# Mutating a minibinder against an AbiEii/AbiGii nucleotidyl transferase

Target sequence: MLLSRQPNRHAEYLIINEKIKTMNKEEVIKRLGELNFPKDEYYVLSGASLVLRGIREKCSDIDLCISEELFDKVRDRLGMTPDKINTCNFYHLSDSLEIVVDKKSRFNMNKGDDFNLKDLKTILAFKESRNLPKDQQDIINIKNYLRK

Starting binder sequence: DLLEILRGMSPEDRERVLRILANELARKAYRHNPHLVIEIYKAYREFVQGGMSLEEFLDFLDRMDKEIDEDDQ

Predicted complex (target, then binder):
């Protein structure tokens, strides 16, 4: 019975190859909810963070930093095994989900927030530093958002 | 200079060298800011998949290395 419920690998591969998969805010929220992580034990990075803030309409992946405590709780359930190049606690769980374990941070969350998001000024500084063409619209949108 | 050396390699040797460089930079980044690790490995994967040129990837690695050094100050 378990094999009859697994996704068809050929169908998933064909979908990915035929068009770029993207997620809007509602889809990002759904994907995060399916992980069932405690809100104060992870934070959302990069494009998904911007989508959740309403700065950007869609993203192709969800990037998370999780606490070491959360990692210990979920590693077996999620099949988080070391990558061949993984000396940095980086885990590629799917084409749209990457996780790094953040051993140095305390995961404090503001009261009333639905999500713990990476600091927006830090995201902006990073995008400005790497200066890729794909980041230029995000840079503009973040700056506009930060003005008020 | 590094670009010319890499262009002279077989695709397989080039990928091996770039994977080593990406790993070294990711280890450095992890000490400073773990989210940079994700960005480094995503850039490497994009390069391998043909979504980023060799020049763009080397520029990315150089800028990332400089940003990490600046955060150390």
């Amino acid at each position: 019975m378990l094999l009859s419920r697994q996704p068809n690998r050929h169908a998933e591969y064909l979908i990915i190859n035929e068009k770029i998969k993207t997620m809007n805010k509602e889809e990002v929220i759904k994907r995060l909810g399916e992980l069932n992580f405690p809100k104060d034990e992870y934070y959302v990075l990069s494009g998904a963070s911007l989508v959740l803030r309403g700065i950007r309409e869609k993203c192709s992946d969800i990037d998370l930093c999780i606490s070491e405590e959360l990692f210990d709780k979920v590693r077996d359930r999620l099949g988080m095994t070391p990558d061949k190049i993984n000396t940095c606690n980086f885990y590629h769980l799917s084409d749209s989900l990457e996780i790094v374990v953040d051993k140095k941070s305390r995961f404090n969350m503001n009261k009333g927030d639905d999500f713990n998001l990476k600091d927006l000024k830090t995201i902006l500084a990073f995008k400005e530093s790497r200066n890729l063409p794909k980041d230029q619209q995000d840079i503009i949108n973040i700056k506009n958002y930060l003005r008020k | 200079d590094l670009l010319e050396i890499l262009r002279g390699m077989s695709p397989e040797d080039r990928e091996r060298v770039l994977r080593i460089l990406a790993n070294e930079l990711a280890r450095k980044a992890y000490r400073h800011n773990p989210h940079l690790v994700i960005e480094i490995y995503k850039a490497y994967r994009e390069f391998v998949q043909g979504g980023m040129s060799l020049e763009e990837f080397l520029d990315f690695l150089d800028r990332m290395d400089k940003e990490i050094d600046e955060d150390d100050q």

The target is a nucleotidyl transferase of the AbiEii/AbiGii toxin family from Candidatus Saccharibacteria. Its site combines a strand surface bearing Phe90 and Val100 with a helix bearing Phe126, Ser129 and Arg130. Target Asp61, Asp63 and Glu98 add negative charge. The 73-residue binder meets this site mainly through helix 3, with further contacts from helices 2 and 4.

All structures and outcomes here are computed, and none has been checked by experiment. Each mutant is built from and compared with the reference, the best design so far.

## 1. H35W

Binder His35, in helix 3, rests against target Leu45 and Lys118. Per the model, binding improves after H35W, and this mutant becomes the reference. Trp35 keeps both contacts and also reaches target Thr122 and Phe126. The larger indole probably covers nonpolar surface that histidine leaves open.

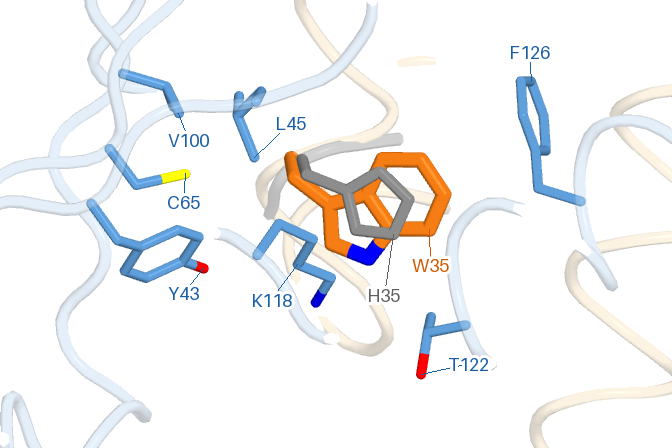
H35W, with the old side chain in gray, the new one in orange, and target residues including Leu45, Lys118, Thr122 and Phe126 in blue. These views use one predicted model apiece and draw its polar contacts as dashes; some don't hold up in repeat predictions, and the text doesn't count them.

## 2. R27I and W35N

Binder Arg27 lies against target Cys88, while Trp35 spans target Leu45, Lys118, Thr122 and Phe126. The form carrying R27I and W35N is predicted to perform far worse than the reference and is dropped. It cannot be placed reliably on the target, so its contacts are unknown. Losing the indole is a plausible cause, but neither mutation is tested alone.

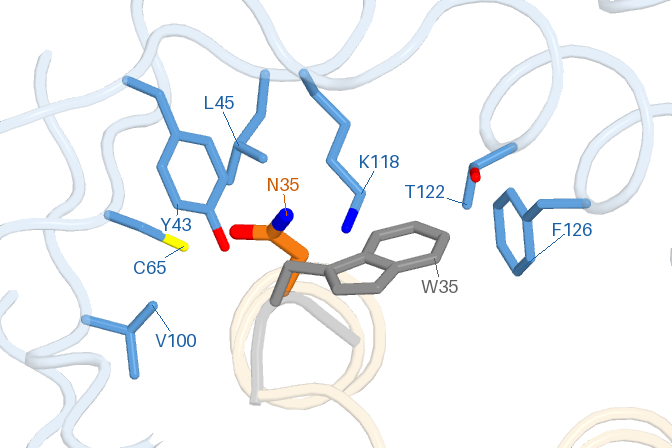
W35N, overlaid on the reference pose, near target Leu45, Lys118, Thr122 and Phe126.

## 3. Y41A

Binder Tyr41, in helix 3, touches target Asn86 and Phe90. Following Y41A, the modelled complex is about equally stable, and the reference keeps tyrosine. Ala41 still touches both residues, suggesting that the phenol ring adds little.

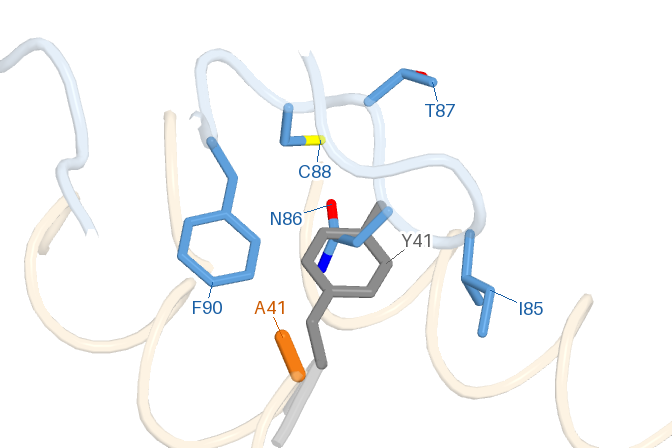
Y41A beside target Asn86 and Phe90.

## 4. R19T

Binder Arg19, in helix 2, only grazes target Ile85. In the R19T mutant, predicted recognition of the target is intact, and the reference stays. Thr19 makes no lasting contact, so the original touch at the rim seems dispensable.

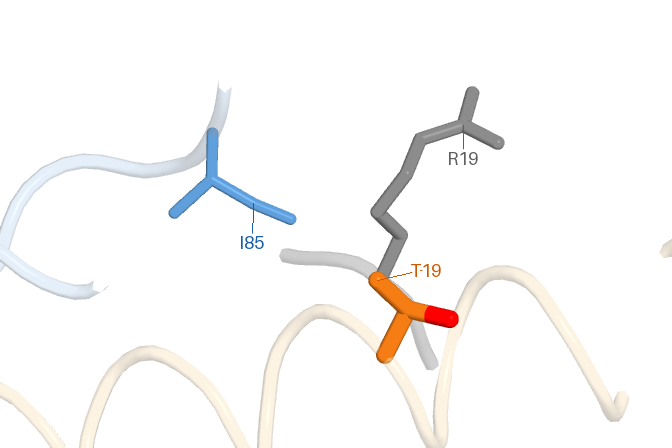
R19T near target Ile85.

## 5. E70A

Binder Glu70 sits late in helix 4, without a regular partner on the target. Computed binding after E70A moves neither up nor down, and the mutation is not kept. Ala70 has no partner either, so this charge appears to matter little to the interface.

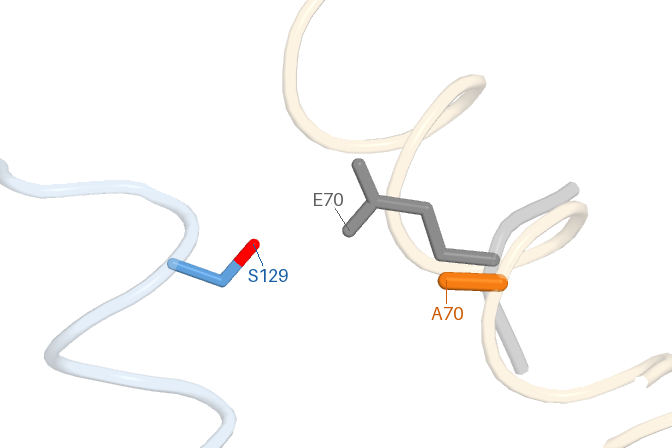
E70A shown with target Ser129.

## 6. N23Q

Binder Asn23, in helix 2, brushes target Ile85. The N23Q form is expected to perform on a par with the reference, which is unchanged. The longer Gln23 forms a hydrogen bond to the backbone of target Ile85. At the edge of an interface, such a bond may be worth little more than the bond to water it replaces.

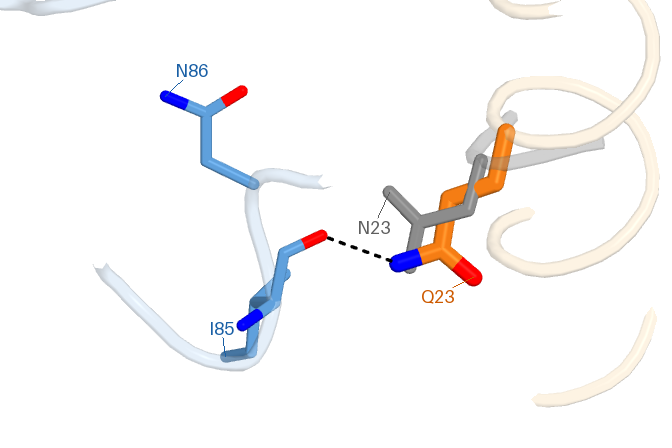
N23Q next to target Ile85 and Asn86.

## 7. E39L

Binder Glu39, in helix 3, hydrogen-bonds to target Ser46, leans on Phe126 and forms a salt bridge with Arg130. It also lies near the like charge of target Asp63. Following E39L, the predicted complex is far less stable, and Glu39 stays.

No dependable binding geometry emerges for the mutant. Leucine would remove any repulsion, but it can form neither the hydrogen bond nor the salt bridge, and these probably matter much more.

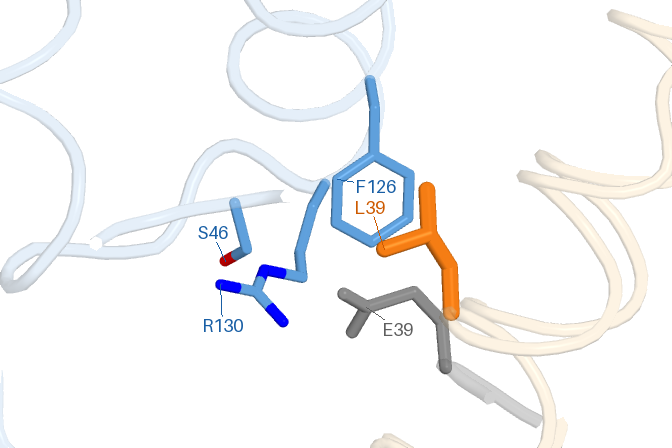
E39L among target Ser46, Phe126 and Arg130.

## 8. V37L

Binder Val37, in helix 3, nestles against target Cys88 and Phe90. In the V37L mutant, modelled recognition is poorer, so valine is retained. Leu37 still meets target Phe90 but trades Cys88 for Asn86. The compact valine likely fits a space that the longer leucine overshoots.

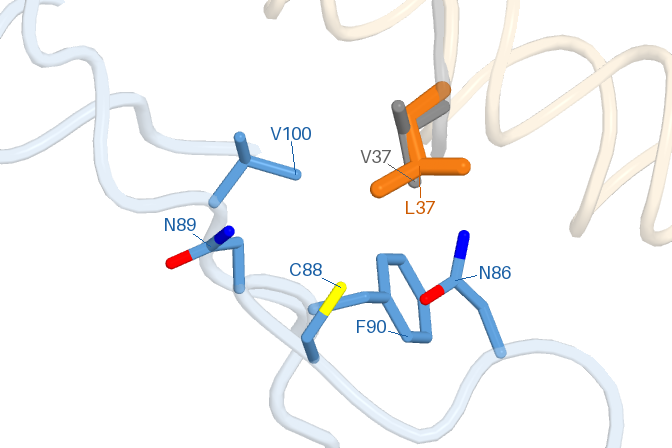
V37L beside target Asn86, Cys88 and Phe90.

## 9. E39L and R63H

Binder Glu39 engages target Ser46, Phe126 and Arg130, and binder Arg63, in helix 4, hydrogen-bonds to the backbone of that same Arg130. Per the model, binding falls steeply after E39L with R63H, and the reference stands. The mutant has no trustworthy placement on the target. E39L alone gives a large predicted loss, so this pair says little about histidine at binder position 63, except that it offers no rescue.

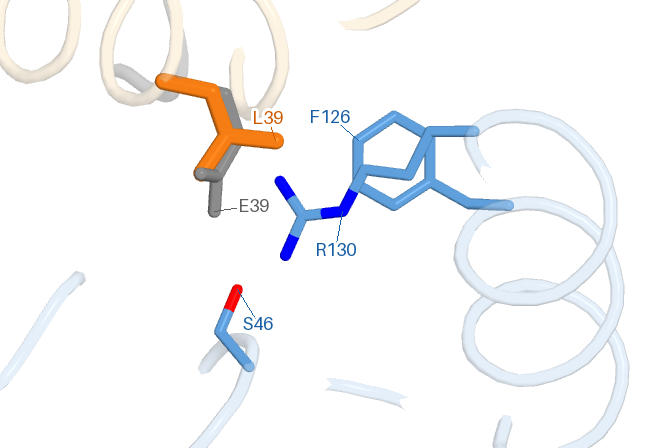
E39L in the double mutant, overlaid on the reference pose, with target Ser46, Phe126 and Arg130.

## 10. E67F

Binder Glu67, in helix 4, hydrogen-bonds to target Ser129. The E67F form is predicted to perform better than the reference and replaces it, carrying H35W along.

Phe67 gives up the hydrogen bond and lies across target Ala125, Phe126 and Ser129. Covering this partly nonpolar helix face probably repays the lost bond. Elsewhere, binder Met64 gains contact with target Arg130, and the backbone hydrogen bond at binder Arg31 switches from target Lys104 to Arg106.

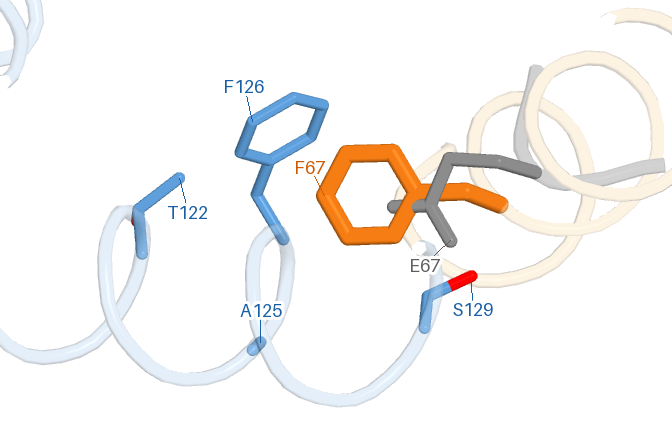
E67F facing target Ala125, Phe126 and Ser129.

## 11. R31Q

Binder Arg31, in the loop before helix 3, makes a backbone hydrogen bond with target Arg106. Following R31Q, the computed complex is about as stable as before, and the reference holds. Gln31 makes a backbone bond with target Lys104 instead. Such a bond does not need the arginine side chain, which may explain the tolerance.

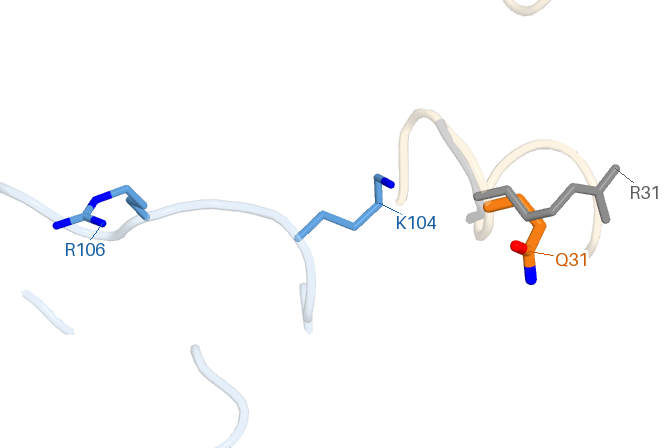
R31Q near target Lys104 and Arg106.

## 12. R31P and D71A

Binder Arg31 has its backbone bond to target Arg106, while binder Asp71, in helix 4, has no persistent contact. In the mutant with R31P and D71A, predicted recognition is better, and both mutations join the reference.

Pro31 only skims target Lys104, and Ala71 has no partner, though binder Met64 now also touches target Ser129. These contacts do not readily explain the gain. Proline may stiffen the loop, and alanine favors a helix more than aspartate does, but the two effects cannot be separated here.

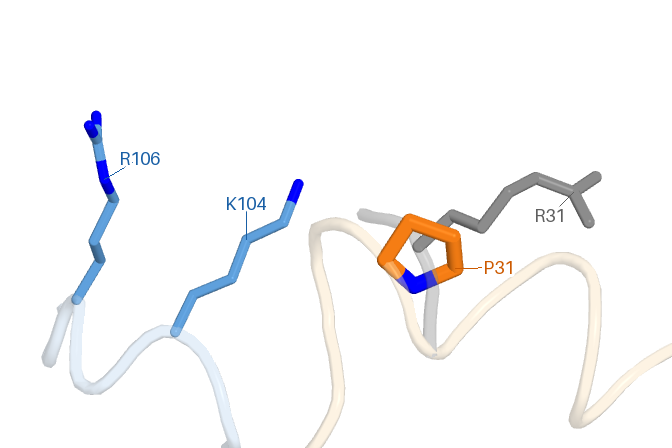
R31P near target Lys104 and Arg106.

## 13. Y41M

Binder Tyr41 still sits against target Asn86 and Phe90. Modelled binding stays about level after Y41M, so tyrosine remains. Met41 keeps both contacts and adds target Ile85. Binder Asn23 gains a hydrogen bond to target Asn86, while binder Met64 loses touch with target Ser129. With alanine, methionine and tyrosine faring alike, this position seems indifferent to side-chain size.

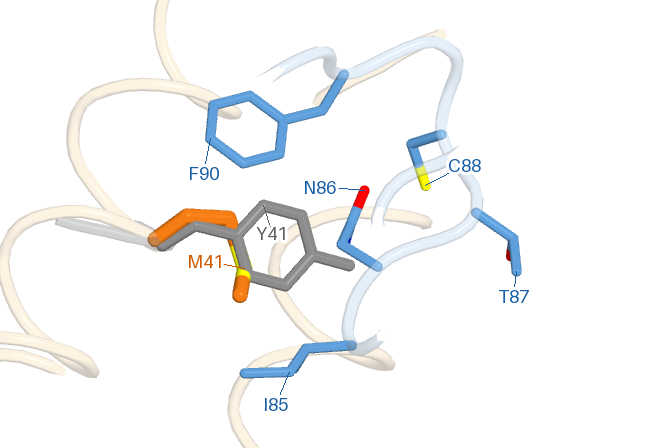
Y41M beside target Ile85, Asn86 and Phe90.

## 14. F67E

Binder Phe67 covers target Ala125, Phe126 and Ser129, and F67E restores the starting residue. This form is predicted to perform far worse than the reference, so Phe67 stays.

Glu67 regains its hydrogen bond to target Ser129, but the ring's packing is gone, and binder Met64 loses contact with target Ser129 and Arg130. Binder Glu39 is no longer close to target Asp63, which evidently does not compensate. The ring may help seat the neighboring part of helix 4 as well as burying surface itself.

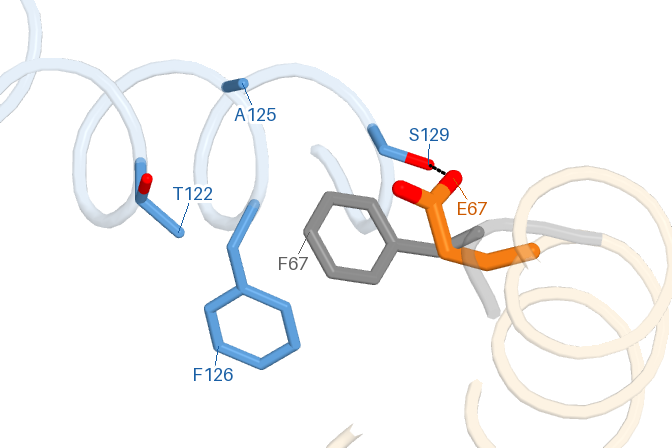
F67E facing target Ala125, Phe126 and Ser129.

## 15. M64Q

Binder Met64, in helix 4, presses against target Phe126, Ser129 and Arg130. Following M64Q, the modelled complex is less stable, and methionine is kept. Gln64 touches only target Phe126. The two side chains are similar in length, so the likely problem is a polar amide where a flexible nonpolar tip fits better.

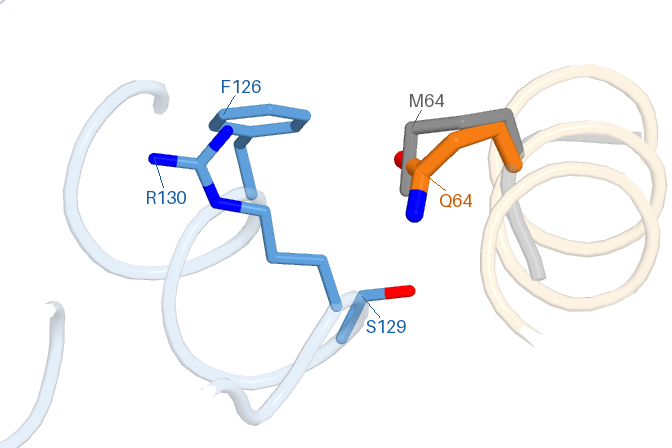
M64Q with target Phe126, Ser129 and Arg130.

## 16. R63D

In the current reference, binder Arg63 hydrogen-bonds to the backbone of target Ser129 and lies along Arg130. In the R63D mutant, computed recognition is poorer, and the mutation is discarded.

The new aspartate scarcely reaches either residue. Binder Phe60 also loses target Arg130, and binder Met64 loses target Ser129. An acid near a target arginine might look attractive, but aspartate is probably too short, and it cannot donate a hydrogen bond to a backbone carbonyl.

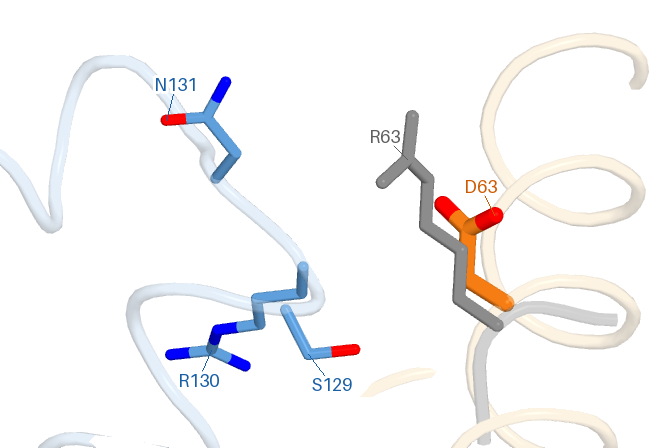
R63D alongside target Ser129, Arg130 and Asn131.

## 17. R7E

Binder Arg7 lies in helix 1, away from the target. Per the model, binding after R7E is essentially unchanged, and the reference stays. Glu7 makes no contact either, so the charge reversal is probably too distant to matter.

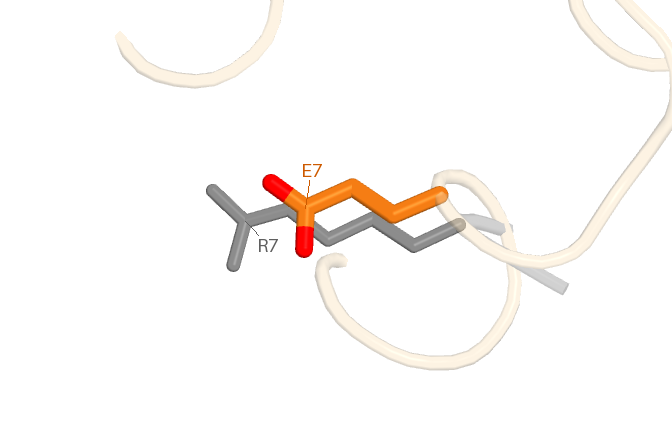
R7E, with no target residue near enough to be drawn.

## 18. E24Q

Binder Glu24, in helix 2, has no consistent contact with the target. The E24Q form is expected to perform about as well as the reference and is not adopted. Gln24 also finds no partner, suggesting that the interface does not depend on this charge.

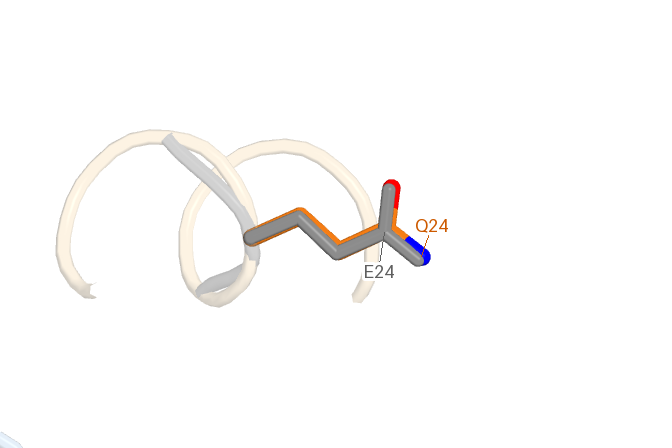
E24Q, with no target residue near enough to be drawn.

## The final design and what the target favors

The best design is mutant 12, which carries R31P, H35W, E67F and D71A. It is predicted to bind far better than the starting design, and its interface is modelled with confidence.

Final binder sequence: DLLEILRGMSPEDRERVLRILANELARKAYPHNPWLVIEIYKAYREFVQGGMSLEEFLDFLDRMDKFIDEADQ

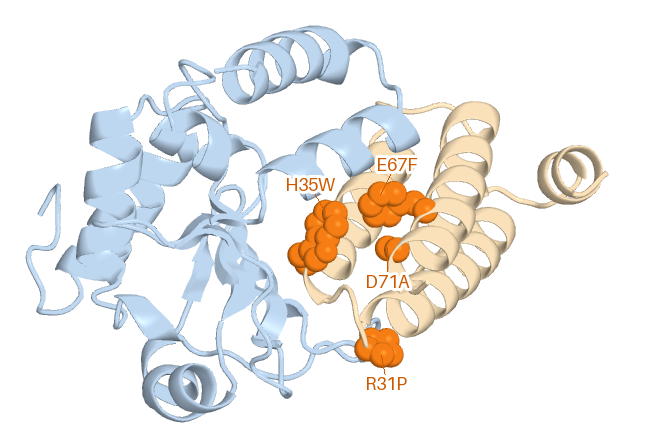
The whole final complex, with the target in pale blue, the binder in pale orange and the side chains that differ from the start as orange spheres.

The predictions favor large aromatic side chains at binder positions 35 and 67, both reaching target Phe126, with nonpolar Met64 on the same target helix. Against target Cys88 and Phe90, they prefer compact Val37 to leucine. Binder Tyr30 and Ile38 also cover the strand surface, though neither is tested.

Among the binder's polar residues, the predictions favor Glu39, which pairs with target Ser46 and Arg130, and the long hydrogen-bond donor Arg63. Binder Lys42, Arg45 and Glu46 form further salt bridges, to target Asp61 and Asp63, to Glu98 and to Lys134 respectively, but their worth is untested. Pro31 and Ala71 are favored together, with their separate roles unknown.

The mutations tried at binder positions 7, 19, 23, 24, 41 and 70 make little predicted difference, even when they add a contact. On this computed evidence, the choices to avoid are leucine at binder position 37 or 39, a short acid at 63, and polar replacements for the nonpolar side chains at 64 and 67, and probably at 35.